# A nanobody against RelE, one side chain at a time

The starting design was a nanobody that laid all three CDR loops against the addiction module toxin RelE from Collinsella, covering parts of its helices and the edge of a strand.

Target sequence: MTRLIFSDTFVDALADVQSERVYQRIITLVSYLEHMPEMGSPDVPEAARRRFGEGARKLVASPFDVLYLYDADRDEVHVDGLVHQRAL

Starting nanobody: QVQLVESGGGLVQAGGSLRLSCAASGSIFSFLTMGWYRQAPGKQRELVAAISLSGRINYADSVKGRFTLSRDNAKNTVYLQMNSLKPEDTAVYYCNVKRFGDYWGQGTQVTVSS

The predicted pose of the binder on its target:
């Protein structure tokens, strides 16, 4: 089972989510990464790749994207960002 | 809803130790913070220690160096190791998790006799 590691940046952004429904969607999608770490889309805007790494993937929980990196050698997912889709 | 199961309280002599545990239902990833608060008679409930989803821990100044908060993600459980206990630590200790709002355990009494 893949280990999930959360950044302070992600946690701070998650704390600002105003909708419980959106919060639950984010948590549900992130939980899937324990079993399917590569399920996220690699179609990440260049600005987001610069911020989060060239191998970044995204999970879509409108109006947000969850940005993460999968380290296959360590079998770790680094959940690094939660950004509004209009900010990308 | 979140269900919280607390254990580990009791009566102990000053200088002694206790370990509190709190197991939360659901995924650990659904909580922004997990930790402990305490309330002595006639006082307001105060933070003792809390750990964020990222692993950052915040302690009340009054317990730093004596209390250690730890988390077991596999068991969805936090532990509070309380060492060098003082009579001033006597209180009801409440497990707290924060998600979309605060969730509280029923509380466990800790009594430190001199």
């Amino acid at each position: 089972m893949t280990r999930l590691i959360f950044s302070d940046t992600f946690v701070d952004a998650l704390a600002d989510v105003q909708s419980e429904r959106v919060y639950q969607r984010i948590i549900t999608l992130v939980s899937y990464l324990e079993h399917m770490p590569e399920m996220g889309s690699p179609d990440v805007p260049e600005a987001a790749r610069r911020r989060f790494g060239e191998g970044a993937r995204k999970l879509v929980a409108s109006p947000f994207d969850v940005l993460y990196l999968y380290d296959a050698d360590r079998d770790e997912v680094h959940v690094d960002g939660l950004v509004h889709q209009r900010a990308l | 809803q979140v269900q919280l199961v607390e254990s580990g309280g009791g009566l102990v002599q000053a200088g002694g130790s206790l370990r509190l545990s709190c197991a939360a239902s659901g995924s650990i990833f659904s909580f922004l913070t997990m930790g402990w608060y305490r309330q002595a008679p006639g006082k307001q409930r105060e933070l003792v220690a809390a750990i964020s989803l990222s692993g950052r821990i915040n302690y009340a100044d009054s317990v730093k160096g004596r209390f250690t908060l730890s988390r077991d993600n596999a068991k969805n459980t936090v532990y509070l190791q309380m060492n060098s206990l003082k009579p001033e630590d006597t209180a009801v200790y409440y497990c707290n998790v924060k998600r979309f709002g605060d969730y509280w355990g029923q509380g466990t009494q800790v009594t430190v006799s001199s």

None of these binders was made or tested; their structures and binding effects are all predictions. Numbering runs sequentially along each chain, with no antibody scheme.

In CDR1, F29 rested against the target's L4, F6 and E34, L32 met its L14, A15 and Y23, and the backbone of S30 hydrogen-bonded to Y23. In CDR2, L53 lay against the target's F6 and V11, while S54 and R56 held its D8 by a hydrogen bond and a salt bridge. From CDR3, R99 and F100 both touched the target's Y23, and F100 also covered Q18, S19 and E20.

Each trial altered the parent sequence, meaning the best nanobody so far, and was compared with it.

## CDR2 and the target's D8 and V11

The first trial changed L to F at position 53, and computed binding went down sharply. The leucine had nestled against the target's F6 and V11, but the variant could not be placed reliably. Phenylalanine is also hydrophobic, so its bulk or rigid shape was the likely problem.

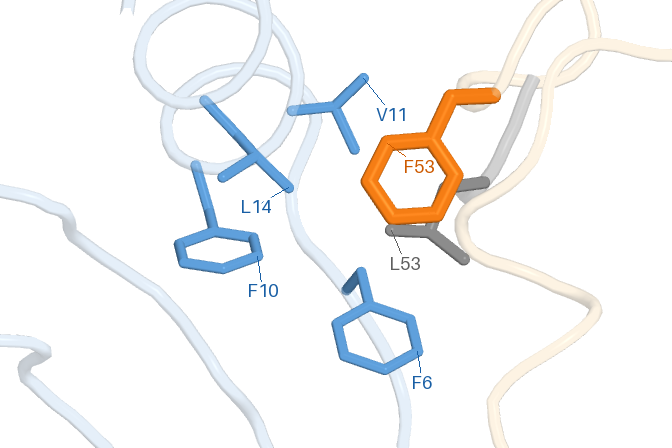
L to F at position 53, with the old side chain gray, the new one orange, and the target's F6, F10, V11 and L14 blue. The close-ups each come from a single predicted structure, whose polar contacts are dashed; the text goes by what most predictions agree on, which may be fewer bonds.

With S to L at position 54, the modelled interaction became much weaker. Serine had hydrogen-bonded to the target's D8. Leucine is larger and offers a carboxylate no such bond, which may explain why no dependable pose emerged.

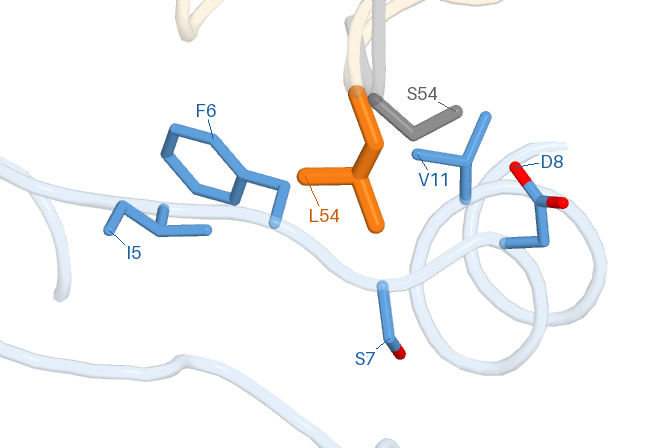
S to L at position 54, overlaid on the parent's pose near the target's S7 and D8.

Next came S to R at position 52, and computed binding went up. Serine had made no lasting contact, whereas arginine formed salt bridges with the target's D8 and D12 and leaned against V11. A long, positive side chain appeared to suit these acids, outweighing a lost contact between the binder's L32 and the target's Y23. R52 joined the parent sequence.

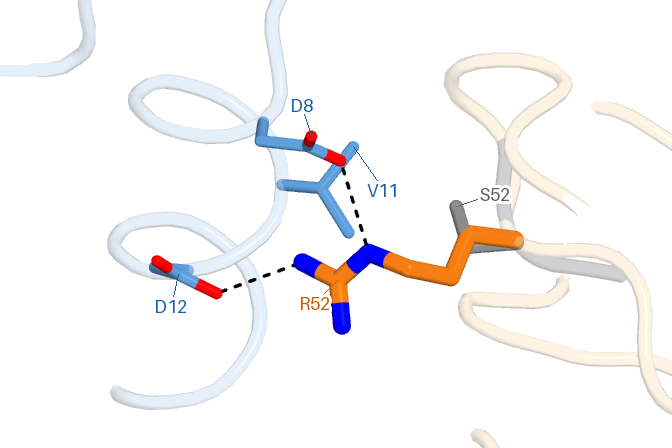
S to R at position 52, beside the target's D8, V11 and D12.

Changing S to M at position 54 weakened the modelled interaction greatly and left the pose uncertain. Methionine is flexible, but like leucine it probably could not replace a small hydroxyl beside the target's D8.

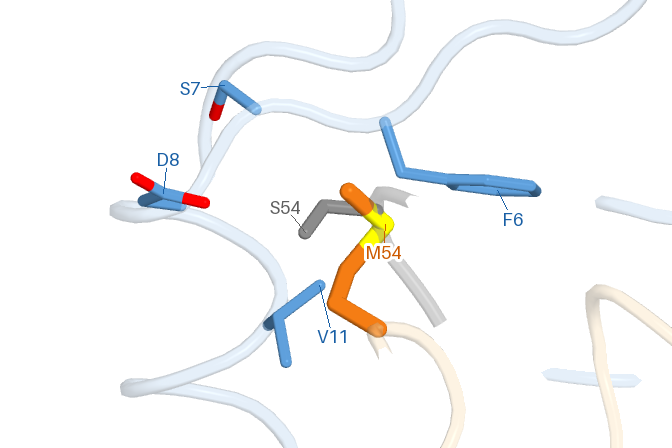
S to M at position 54, near the target's S7, D8 and V11.

## Across the three loops

One trial combined I to T at position 28 with F to L at position 100, and the modelled interaction got stronger. Neither residue at 28 touched the target steadily. Phenylalanine at 100 had by then been contacting the target's S19, E20 and Y23; leucine met Q18, E20 and Y23, and the binder's R99 gained a hydrogen bond to the target's Q24. The smaller side chain may have let CDR3 settle, though neither substitution was tested alone. Both were kept.

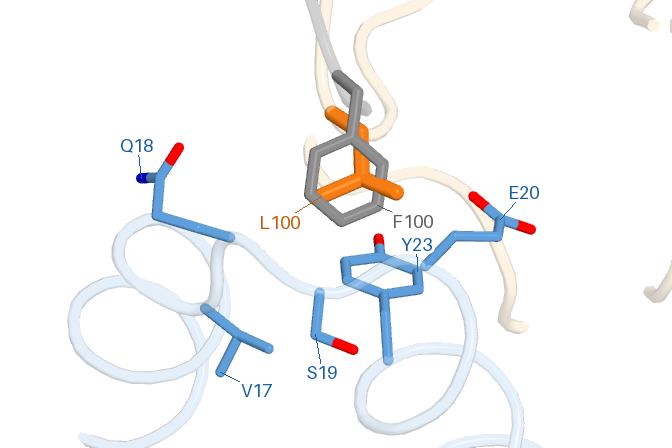
F to L at position 100, beside the target's Q18, S19, E20 and Y23.

When L to Y at position 53 was paired with S to I at position 54, computed binding fell steeply. Tyrosine kept the target's F6 but lost V11, and isoleucine gave up the bond to D8. The nanobody shifted: its F29 left the target's L4, F6 and E34, while its F31 moved onto F6, L14 and I27. Either substitution could have been responsible.

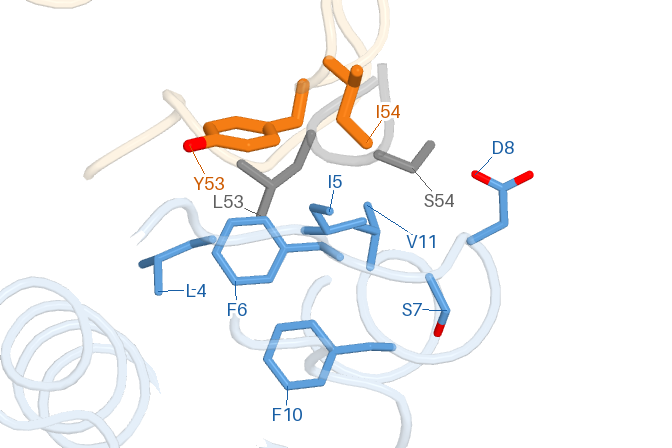
L to Y at position 53 and S to I at position 54, near the target's F6, D8 and V11.

Substituting L to D at position 53 also made the modelled interaction far weaker. Aspartate touched the target's F6 but not V11, and a short, charged group was presumably a poor partner for that oily surface. Again the pose moved and the binder's F29 lost its contacts. Its F31 reached the target's F6 and I27, and its T28 backbone bonded to Y23, evidently without compensating.

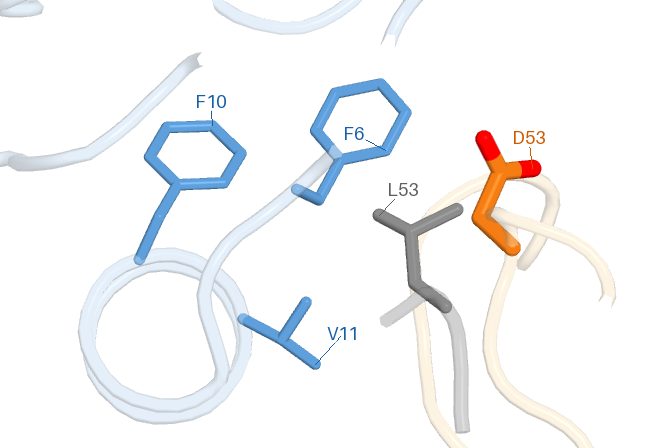
L to D at position 53, beside the target's F6, F10 and V11.

After L to I at position 100, computed binding was essentially unchanged. Isoleucine stayed against the target's E20 and Y23 and lost Q18, suggesting that this last contact mattered little. The parent kept leucine.

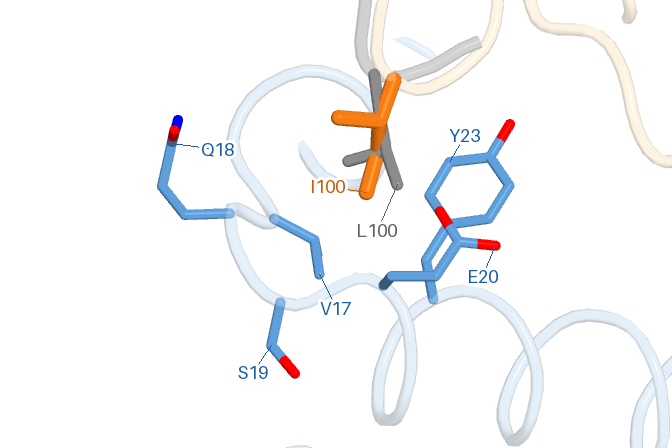
L to I at position 100, beside the target's Q18, E20 and Y23.

A change of R to T at position 99 sent computed binding far down. In the parent, arginine made a salt bridge with the target's E20, lay along Y23 and hydrogen-bonded to Q24. Short, neutral threonine seemed unable to do all that, and the variant found no reliable placement.

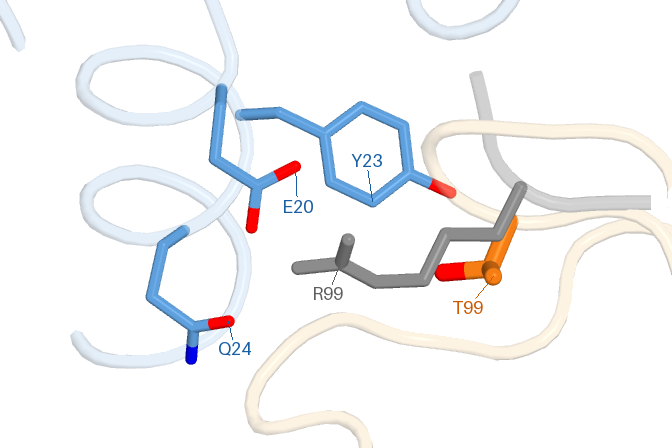
R to T at position 99, overlaid on the parent's pose by the target's E20, Y23 and Q24.

With T to S at position 33, in CDR1, the modelled interaction got stronger. Neither side chain made steady contact with the target, so the contacts did not explain the gain. S33 was carried forward.

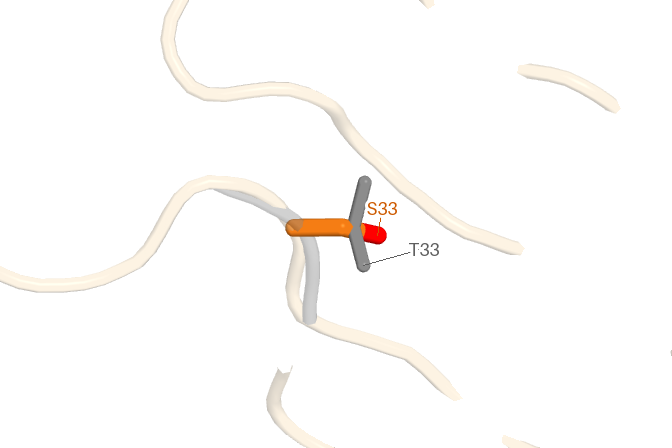
T to S at position 33, with no target residue close enough to be drawn.

## CDR2, CDR3 and the acidic patches

Together, S to T at position 54 and R to I at position 99 lowered computed binding drastically. No trustworthy pose remained. Threonine preserved a hydroxyl that might have served the target's D8, while isoleucine removed the charge facing E20. Their effects could not be separated.

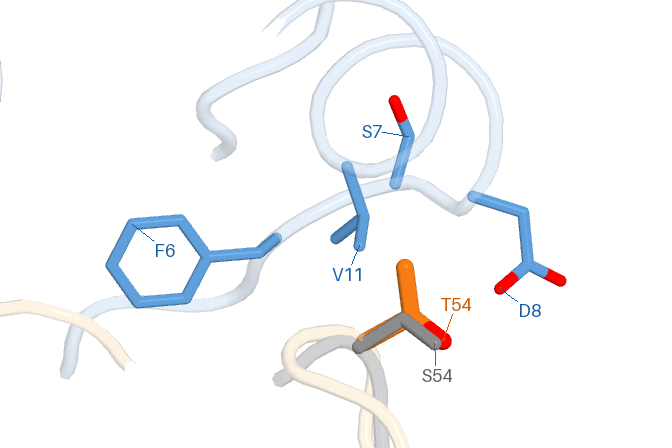
S to T at position 54, overlaid on the parent's pose near the target's D8.

The modelled interaction was much weaker with R to H at position 52. Histidine held none of arginine's contacts with the target's D8, D12 and V11, and the binder's L32 also lost touch with V11. Being shorter and mostly uncharged, histidine probably could not bridge to the acids.

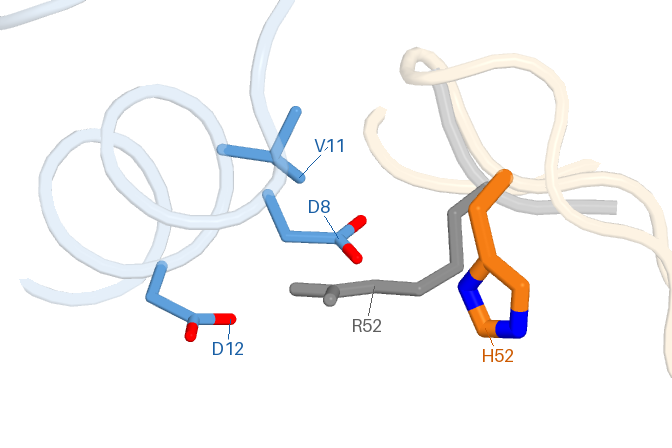
R to H at position 52, near the target's D8, V11 and D12.

Combining R to F at position 52 with R to Q at position 99 brought a large drop in computed binding. The charges that had paired with the target's D8, D12 and E20 disappeared at once, and the pose became doubtful. Each loss may have contributed.

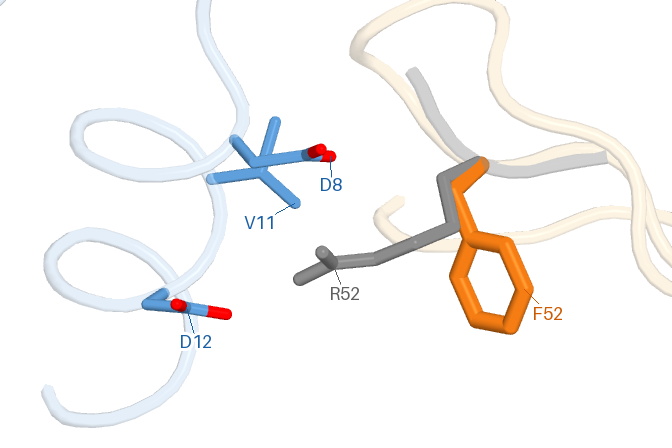
R to F at position 52, overlaid on the parent's pose by the target's D8, V11 and D12.

For R to Y at position 52, computed binding went down, though less severely than with histidine. Tyrosine made no stable contact. The binder's R56 gained contact with the target's D8, but its L32 again let go of V11. An aromatic hydroxyl was apparently no replacement for a positive charge.

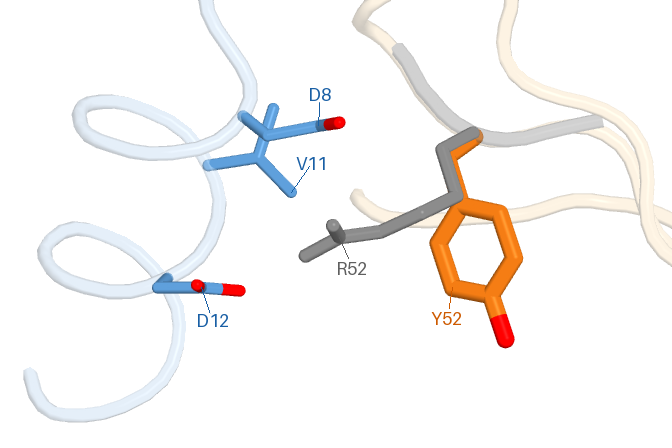
R to Y at position 52, near the target's D8, V11 and D12.

## The hydrophobic face and its polar flanks

A trial of L to F at position 32 and L to G at position 53 left the modelled interaction far weaker. L32 had fitted among the target's V11, L14, A15 and Y23, and L53 against F6 and V11. The variant had no convincing pose; crowding at one site, a cavity at the other, or both could have been the cause.

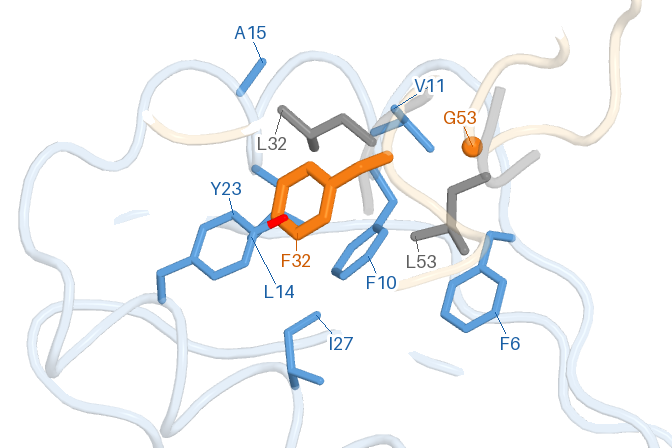
L to F at position 32 and L to G at position 53, overlaid on the parent's pose by the target's F6, V11, L14 and Y23.

Computed binding dropped heavily after R to L at position 99, and the placement was again unreliable. Leucine might have covered the target's Y23, but could not pair with E20 or bond to Q24. As with threonine, this suggested that arginine's reach and charged tip mattered.

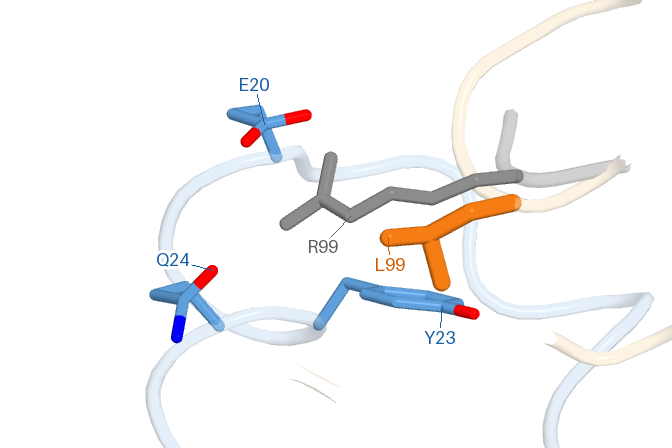
R to L at position 99, overlaid on the parent's pose by the target's E20, Y23 and Q24.

With S to F at position 54 and R to Y at position 99, the modelled interaction weakened greatly. Rings replaced the polar partners of the target's D8 and E20, and no clear pose formed. This agreed with earlier results at both positions without isolating either.

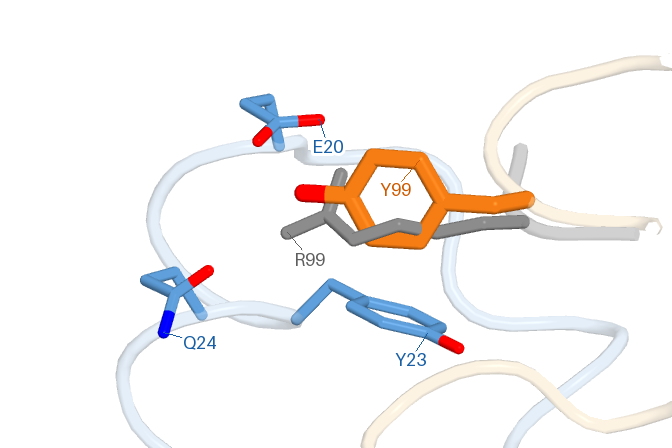
R to Y at position 99, overlaid on the parent's pose by the target's E20, Y23 and Q24.

Pairing F to W at position 29 with R to N at position 52 drove computed binding far down. Tryptophan kept the target's F6 but exchanged L4 and E34 for I27 and S31. Asparagine only grazed the target's D8 and V11, with no salt bridges, and the binder's L32 lost V11. Either change might have done the harm.

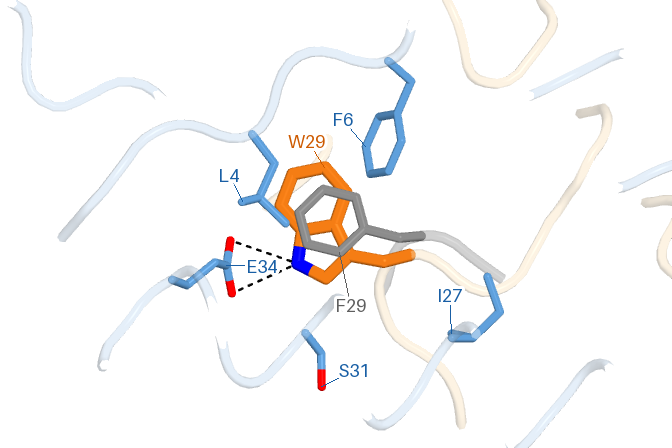
F to W at position 29, among the target's L4, F6, I27, S31 and E34.

On its own, F to W at position 29 made the modelled interaction much weaker. Even with the binder's R52 intact, no pose could be trusted. The larger ring probably did not fit where phenylalanine had met the target's L4, F6 and E34.

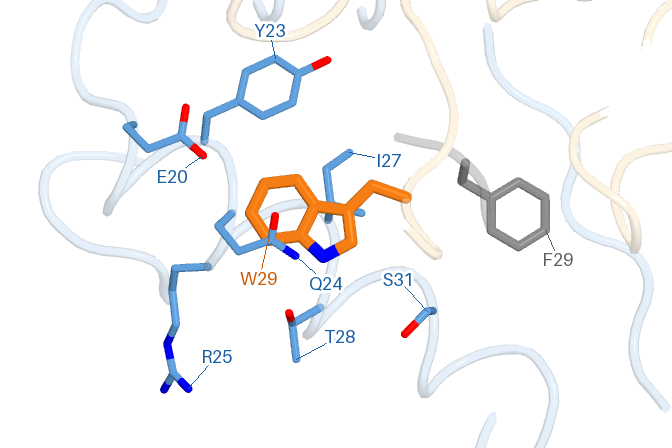
F to W at position 29, overlaid on the parent's pose near the target's Y23, I27 and S31.

## The whole interface

The best design carried I to T at position 28, T to S at position 33, S to R at position 52 and F to L at position 100. Its computed binding was far above that of the start, and its interface was predicted with confidence.

Final nanobody: QVQLVESGGGLVQAGGSLRLSCAASGSTFSFLSMGWYRQAPGKQRELVAAIRLSGRINYADSVKGRFTLSRDNAKNTVYLQMNSLKPEDTAVYYCNVKRLGDYWGQGTQVTVSS

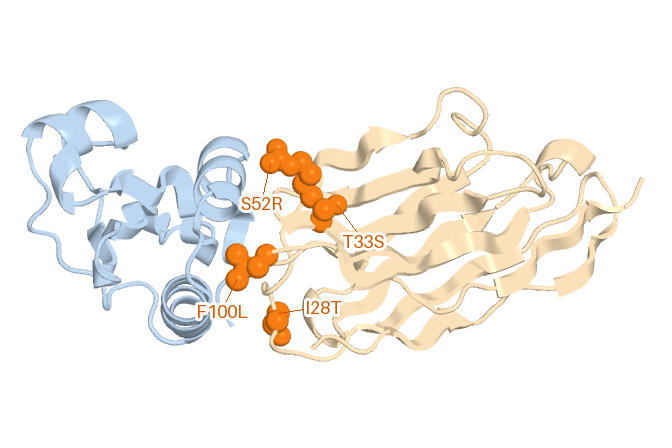
The final complex, with the target pale blue, the nanobody pale orange and the substituted side chains as orange spheres.

The predictions favored a closely fitted hydrophobic center: binder F29 against the target's L4 and F6, L53 against F6 and V11, and L32 against V11, L14, A15 and Y23, with the S30 backbone bonded to Y23. On the flanks they favored long, positive side chains, with R52 facing the target's D8 and D12, R56 facing D8, and R99 spanning E20, Y23 and Q24. Binder position 54 did best with serine beside the target's D8, and position 100 accepted leucine or isoleucine. S33 helped for reasons unknown, while the contribution of T28 was unresolved.

What the predictions argued against was a larger ring at 29, an aromatic or acidic residue at 53, hydrophobic bulk at 54, and giving up the arginine at 52 or 99.